Target, an acyl carrier protein from Bacillus: MEDSLSKAVLDIISSFDGVNIGSEQVDFNKQLINYGVDSITFIKIIVKIENEFKIEIDDSVLNQNSLSTIQNIVKYLKNNVHEGRI

Starting binder, a nanobody: QVQLQESGGGVVGPGGSLRLACAFSGRTSGIIAVAWFRQTPGEERDFVAAIHLNDGSPSYGDFVEGRFTITRDNAKNTVNLQMNFLKPEDTADYYCAASHSYRSDDSFIYWGQGTQVTVSS

Backbone model:
Amino acid sequence: MEDSLSKAVLDIISSFDGVNIGSEQVDFNKQLINYGVDSITFIKIIVKIENEFKIEIDDSVLNQNSLSTIQNIVKYLKNNVHEGRI
Amino acid sequence: QVQLQESGGGVVGPGGSLRLACAFSGRTSGIIAVAWFRQTPGEERDFVAAIHLNDGSPSYGDFVEGRFTITRDNAKNTVNLQMNFLKPEDTADYYCAASHSYRSDDSFIYWGQGTQVTVSS
């Protein structure tokens, strides 16, 4: 079962055209490019996450290919979003 | 390793035009896409336009409604945003971002510092 943060991240990612996350069990360790997330869509996803969670992701994170899977994004958010249930 | 610098912002009257440029330097051979976003203070960052550098295919945010054109200038290592028919609502800081890859599954993002556009009412 996914927590509310994982659900929010999945909803954001799947909202973009061309992204093909299936209706079955989702593999959180699969590279986003393999779900149809192209380079422009990835930038849009990152910006939408920053908007929804009211955060600014540090350049050192963005410059290191460290947000390339759903799991990496969820883990980052767990460490960087203030207490308070989403 | 990749640096982006926006330019071309300024003050213009309603209905006017500005041309923004995003210049990239450093390891630019791996840049695969460039996008523009804008932000007003206290507001969310909005998608403006993007271009794939391989084939030049553009995309635009809904609010653009045909008023802006994104193009690549290979000779100058720049991506340009031509903005026409500007409205006071277009007043914002404009930022460019580059998606960069050394291998096909890499996804690096680099941001510029922003350039201010002010459309005086």

The site is largely helical. The target's Ile40, Phe42, Ile43, Ile46 and Val47 form a hydrophobic patch, bordered by polar residues such as Ser39, Asn51, Asn63 and Asn65. The nanobody meets it with its three CDR loops and part of its framework. Numbering runs sequentially along each chain and follows no antibody scheme.

The structures and binding effects described here may be plausible, but all are computed and none is measured. Each trial modifies the reference, meaning the best design so far, and its substitutions are carried forward only if the variant becomes the new reference.

## Trial 1

Q: The binder's Ile32 in CDR1 rests against target Ser39, and its Ala50 in CDR2 against target Ile40. Is I32Y/A50L predicted to retain, exceed or fall short of the reference's binding?

A: It falls far short, and no reliable complex emerges. Both side chains grow, so crowding is plausible, but neither substitution can be singled out.

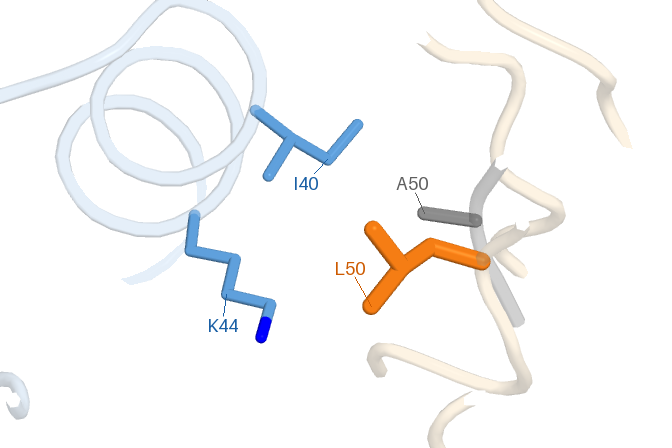
A50L is shown near target Ile40 and Lys44, with the old side chain gray, the new one orange and target residues blue. Throughout, dashed lines are the polar contacts of just the one model drawn; a bond that most other predictions lack is treated as absent in the text.

## Trial 2

Q: Ala33, in the binder's CDR1, lies against target Ile40. Does A33Y make the nanobody a weaker predicted binder?

A: Yes, weaker. The variant's placement on the target is uncertain. A tyrosine ring may simply be too large for the space that alanine's methyl group occupies.

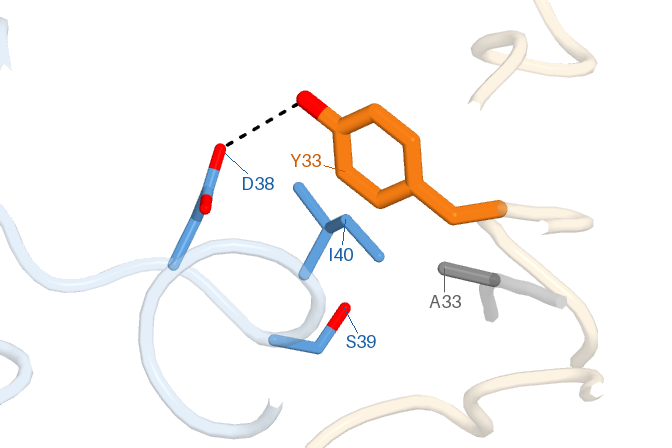
A33Y is shown with target Asp38, Ser39 and Ile40.

## Trial 3

Q: The binder's Ile51, in CDR2, only grazes target Ile40. Does I51P reduce the predicted hold on the target?

A: Yes, the hold is reduced, and the new contacts cannot be assigned. With little direct contact to lose, the likelier cause is structural: proline restricts the backbone and lacks an amide hydrogen, which could distort CDR2.

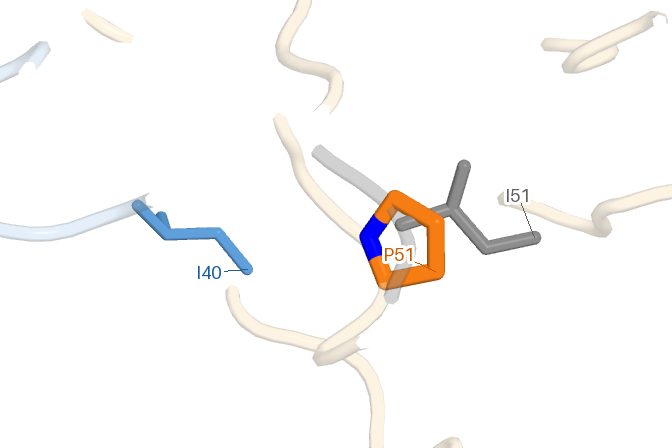
I51P is shown with target Ile40.

## Trial 4

Q: Ile109, in the binder's CDR3, nestles among target Phe42, Ile43, Ile46 and Leu62, and its backbone hydrogen-bonds to that of Leu62. Is I109Q predicted to be worse at binding than the reference?

A: Yes, far worse, with no dependable bound arrangement. Glutamine would put a polar amide among hydrophobic side chains, probably giving up its bonds to water without finding replacements.

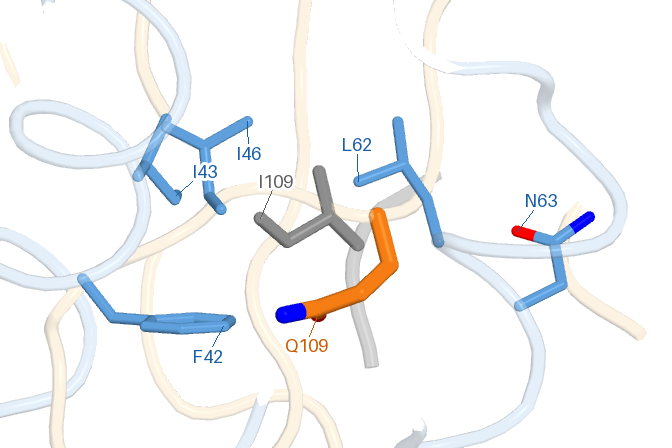
I109Q is overlaid on the earlier design's pose, beside target Phe42, Ile43, Ile46 and Leu62.

## Trial 5

Q: The binder's Ala98, near the start of CDR3, makes marginal contact with target Ile43. Does A98P retain, exceed or fall short of the reference's predicted binding?

A: It falls far short. The complex cannot be modelled reliably, but a proline here may disrupt the backbone that supports CDR3 and directs it toward the target.

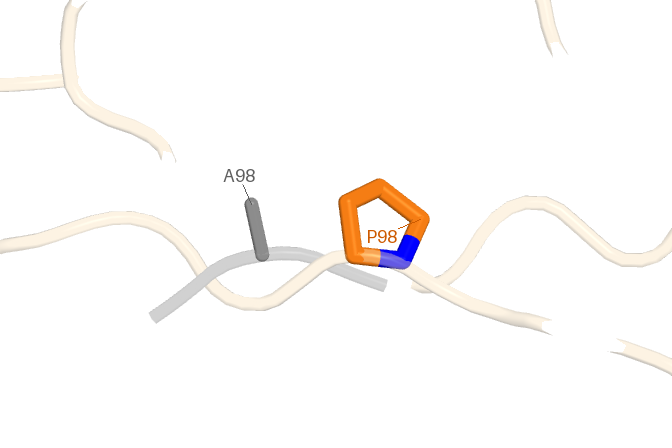
A98P is shown with no target residue near enough to draw.

## Trial 6

Q: Tyr110, in the binder's CDR3, leans on target Asn63. Does Y110V weaken predicted binding?

A: No, binding is about unchanged, and the reference stays. Valine only skims Asn63, while elsewhere binder Arg45 gains a salt bridge to target Glu50. The aromatic ring seems dispensable, although the new bridge could mask a small loss.

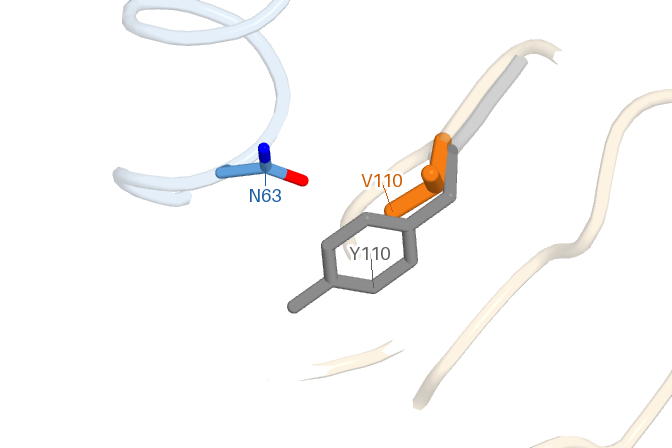
Y110V is shown with target Asn63.

## Trial 7

Q: The binder's Asp106, in CDR3, brushes target Asn65. Does D106N loosen the modelled hold on the target?

A: No, the hold is essentially unaffected. Asparagine makes only light contact with target Asn65 and Ser68, and the similar result suggests that the negative charge matters little at this edge of the interface.

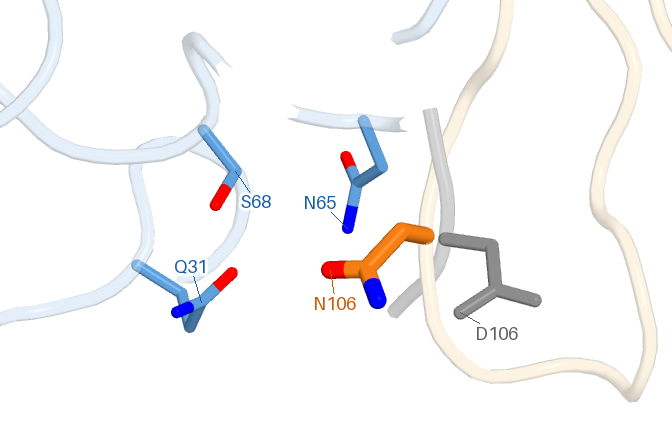
D106N is shown with target Gln31, Asn65 and Ser68.

## Trial 8

Q: In the binder's CDR3, Asp105 just reaches target Gln31 and Asn65, while Ile109 sits against target Phe42, Ile43, Ile46 and Leu62. Is D105E/I109K a worse predicted binder than the reference?

A: Yes, far worse, and how it would dock is unclear. Burying lysine's charge in a hydrophobic patch is the likelier problem, consistent with I109Q, though the conservative D105E is not tested alone.

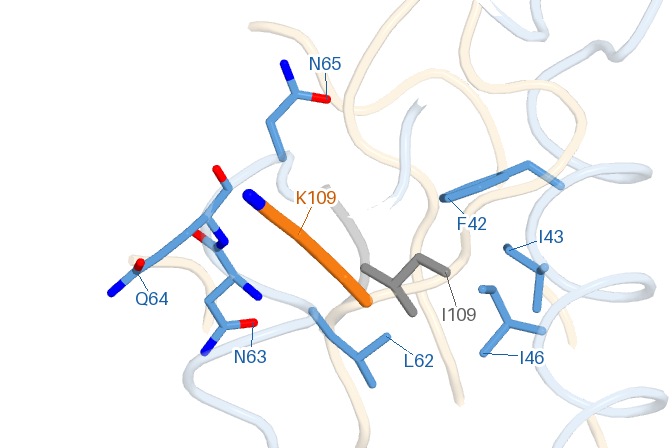
I109K is overlaid on the earlier design's pose, near target Phe42, Ile43, Ile46 and Leu62.

## Trial 9

Q: Ser99, in the binder's CDR3, contacts target Ser39 and Ile43. Is S99T expected to retain, exceed or fall short of the reference's binding?

A: It roughly retains it, so serine stays. Threonine meets the same two residues. Binder Arg45 gains a salt bridge to target Glu50, and binder Phe108 a backbone hydrogen bond with target Leu62, yet these additions bring no clear benefit.

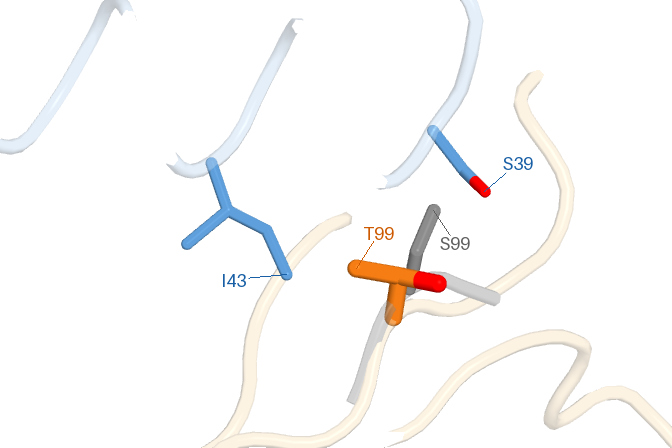
S99T is shown with target Ser39 and Ile43.

## Trial 10

Q: The binder's Ala50 in CDR2 touches target Ile40, and its Ser99 in CDR3 touches target Ser39 and Ile43. Does A50L/S99Y make for weaker predicted binding?

A: Yes, weaker, with no trustworthy picture of the contacts. Either larger side chain might crowd the target helix. Both variants containing A50L fare poorly, but each also carries another substitution.

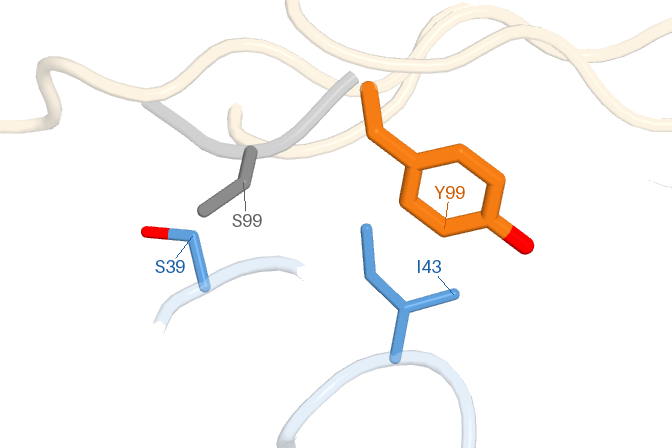
S99Y is shown with target Ser39 and Ile43.

## Trial 11

Q: Phe108, in the binder's CDR3, lies across target Asn63, Gln64 and Asn65. Does F108G reduce the predicted hold on the target?

A: No, the hold becomes firmer, and this variant is the new reference. Glycine scarcely contacts target Leu62 and Asn63, but binder Ser107 gains a hydrogen bond to target Asn65. Binder Arg45 trades contact with target Val47 for a salt bridge to Glu50, and binder Ile109 loses its packing against target Leu62. The ring may have suited its polar surroundings poorly, or glycine's flexibility may let the loop settle better.

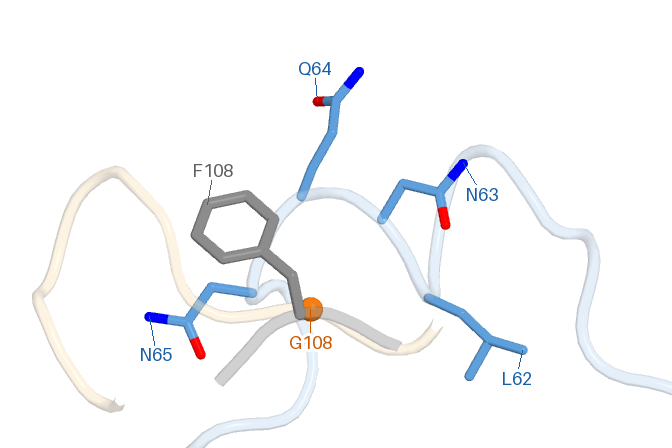
F108G is shown with target Leu62, Asn63, Gln64 and Asn65.

## Trial 12

Q: In the binder's CDR3, Ser107 touches and hydrogen-bonds to target Asn65, while Tyr110 rests on target Asn63. Is S107R/Y110L predicted to bind worse than the reference?

A: No, it is about equivalent and is not kept. Arginine loses the hydrogen bonds and only grazes Asn65, leucine maintains the Asn63 contact, and binder Ile109 regains its packing against target Leu62. Losses and gains may cancel.

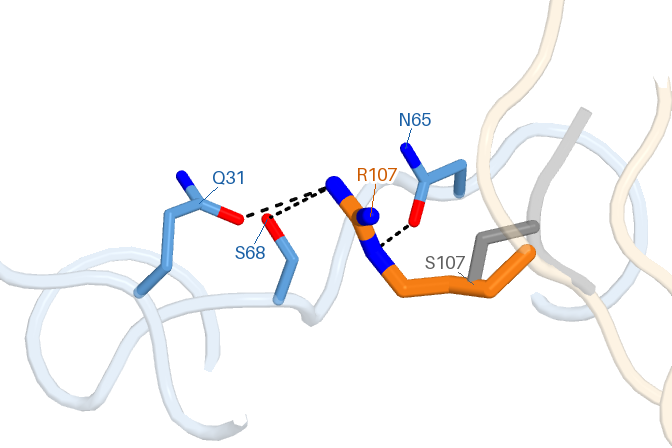
S107R is shown with target Gln31, Asn65 and Ser68.

## Trial 13

Q: Also in the binder's CDR3, Tyr102 contacts target Ile33, and Ser107 hydrogen-bonds to target Asn65. Does Y102E/S107F retain, exceed or fall short of the reference's computed binding?

A: It exceeds it, and both substitutions join F108G in the reference. Glu102 has no lasting target contact. Phe107 spreads over target Ile33, Asp38, Ser39 and Phe42, with a backbone hydrogen bond to Asn65. Covering this partly hydrophobic surface plausibly drives the gain, but the trial does not separate the two substitutions.

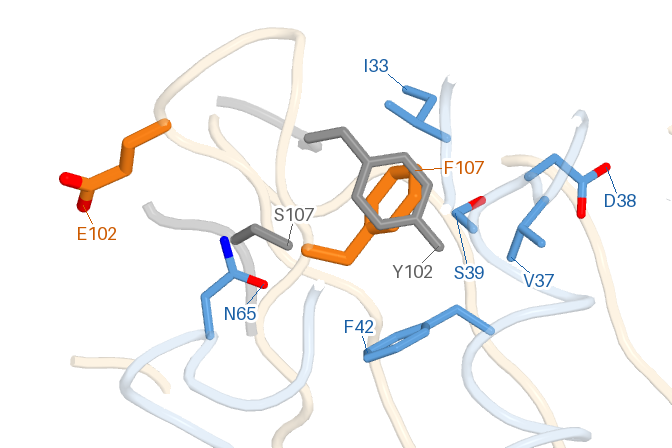
Y102E/S107F is shown with target Ile33, Val37, Asp38, Ser39, Phe42 and Asn65.

## Trial 14

Q: His52, in the binder's CDR2, sits against target Ile40. Is H52N expected to loosen the hold on the target?

A: No, the hold is much the same, and histidine stays. The smaller asparagine hardly reaches Ile40, suggesting that this particular contact contributes little in the current reference.

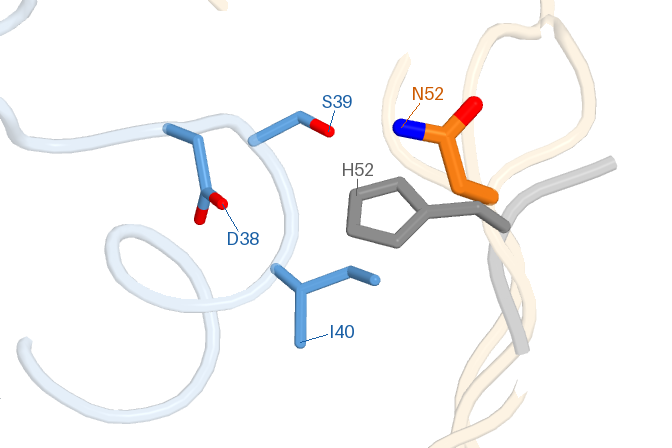
H52N is shown with target Asp38, Ser39 and Ile40.

## Trial 15

Q: The binder's Phe107, in CDR3, covers target Ile33, Asp38, Ser39 and Phe42, and its backbone hydrogen-bonds to Asn65. Is F107W worse than the reference in predicted binding?

A: No, it is roughly equivalent, so phenylalanine stays. Tryptophan preserves these contacts and adds target Val37. There appears to be room for a larger ring system, but little advantage in one.

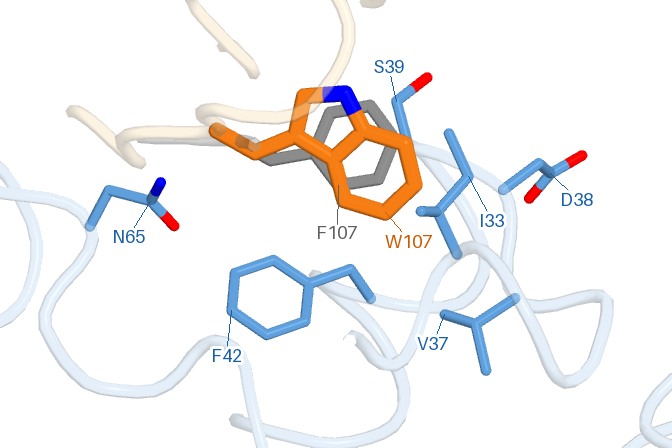
F107W is shown with target Ile33, Val37, Asp38, Ser39 and Phe42.

## Trial 16

Q: In the current reference, the binder's CDR3 residue Ser99 lies against target Ser39 but no longer against Ile43. Does S99T weaken predicted binding in this setting?

A: No, it strengthens it and is carried forward. Thr99 contacts both residues and hydrogen-bonds to the Ser39 backbone. Binder His52 gains contact with target Asp38 and a hydrogen bond to Ser39, binder Asp105 settles against target Gln31, and binder Ala33 loses its contact with target Ile40.

Threonine keeps a hydroxyl and adds a methyl group, which may restore packing that serine still had in trial 9, where S99T made little difference. A substitution's value can depend on the rest of the loop.

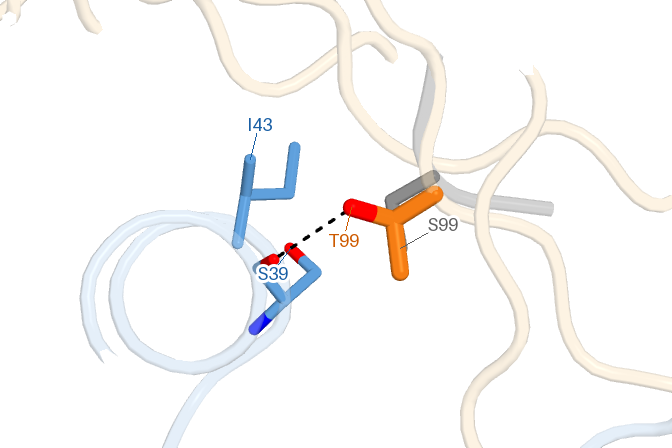
S99T is shown with target Ser39 and Ile43.

## Trial 17

Q: The binder's Phe107, in CDR3, now spans target Ile33, Val37, Asp38, Ser39 and Phe42, with a backbone hydrogen bond to Ser68. Does F107L reduce the modelled hold?

A: Yes, the hold is reduced. Leucine keeps only the Phe42 contact and the Ser68 bond, although binder Ala33 returns to target Ile40. Since tryptophan was tolerated, a broad aromatic face seems to serve better here than hydrophobicity alone.

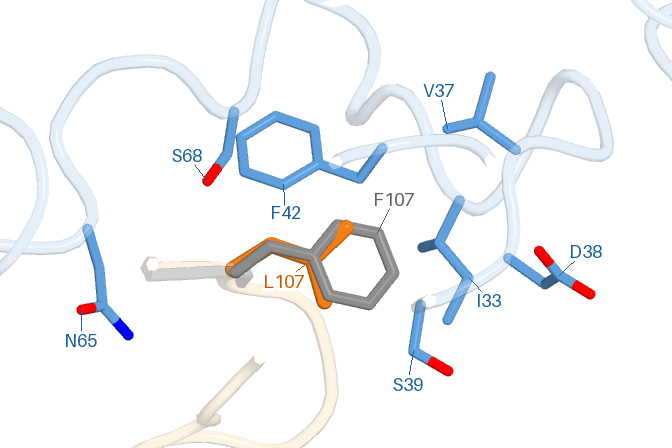
F107L is shown with target Ile33, Val37, Asp38, Ser39, Phe42 and Ser68.

## Trial 18

Q: Tyr110, in the binder's CDR3, still rests against target Asn63. Is Y110D predicted to be worse at binding than the reference?

A: Yes, it is worse. Aspartate makes only faint contact with Asn63. Binder His52 loses its hydrogen bond to target Ser39, and binder Ala97 its contact with target Ile43, while binder Ala33 and His100 gain contacts with target Ile40 and Asn63, respectively. Valine was tolerated earlier, as was leucine in a paired substitution, so the charge is a likelier cause than the missing ring.

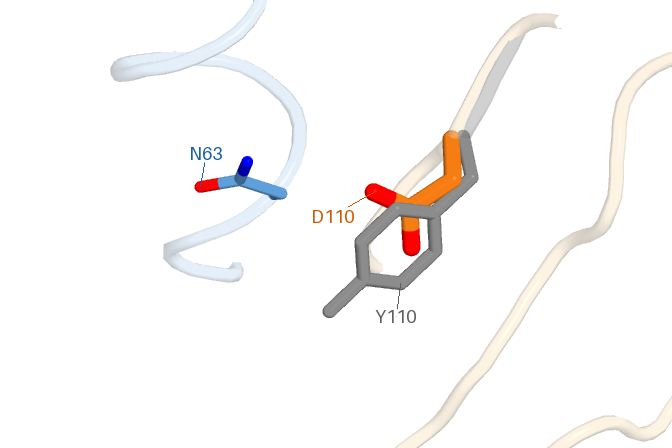
Y110D is shown with target Asn63.

## What the predictions favor

The best design comes from trial 16 and carries S99T/Y102E/S107F/F108G. It is predicted to bind far better than the starting nanobody, and its interface is modelled with confidence.

Final sequence: QVQLQESGGGVVGPGGSLRLACAFSGRTSGIIAVAWFRQTPGEERDFVAAIHLNDGSPSYGDFVEGRFTITRDNAKNTVNLQMNFLKPEDTADYYCAATHSERSDDFGIYWGQGTQVTVSS

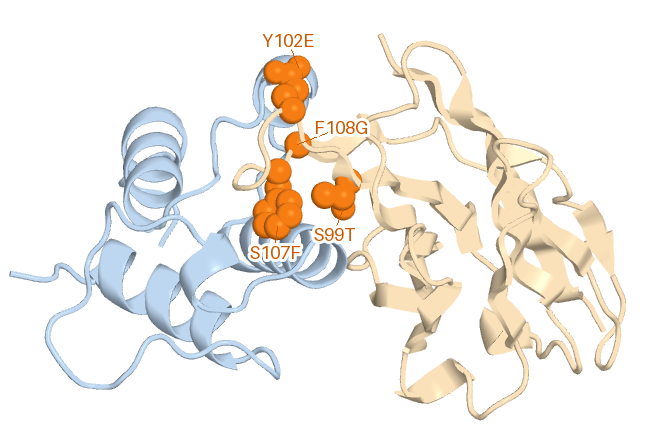
The whole final complex is shown with the target pale blue, the binder pale orange and the side chains that differ from the start as orange spheres.

The predictions favor a CDR3 that covers the target's hydrophobic patch. Binder position 109 suits a nonpolar side chain such as isoleucine, facing target Phe42, Ile43, Ile46 and Leu62. Position 107 suits phenylalanine or tryptophan, reaching from target Ile33 to Phe42, and position 108 does better with glycine than with phenylalanine. In that loop, threonine at 99 combines packing against target Ile43 with a hydrogen bond to Ser39. The separate value of binder Glu102 is unknown.

The binder's framework residues Phe37, Phe47 and Trp111 together cover target Ile43, Lys44 and Val47, and its Arg45 pairs with target Glu50, though no trial varies them. Binder positions 52 and 106 tolerate asparagine, and 110 accepts the hydrophobic replacements tried.

The predictions disfavor polar or charged side chains at binder position 109, aspartate at 110, leucine in place of the ring at 107, proline at 51 or 98, and tyrosine at 33. Added bulk at 32 and 50, or a large ring at 99, also looks risky, though that evidence comes only from paired substitutions.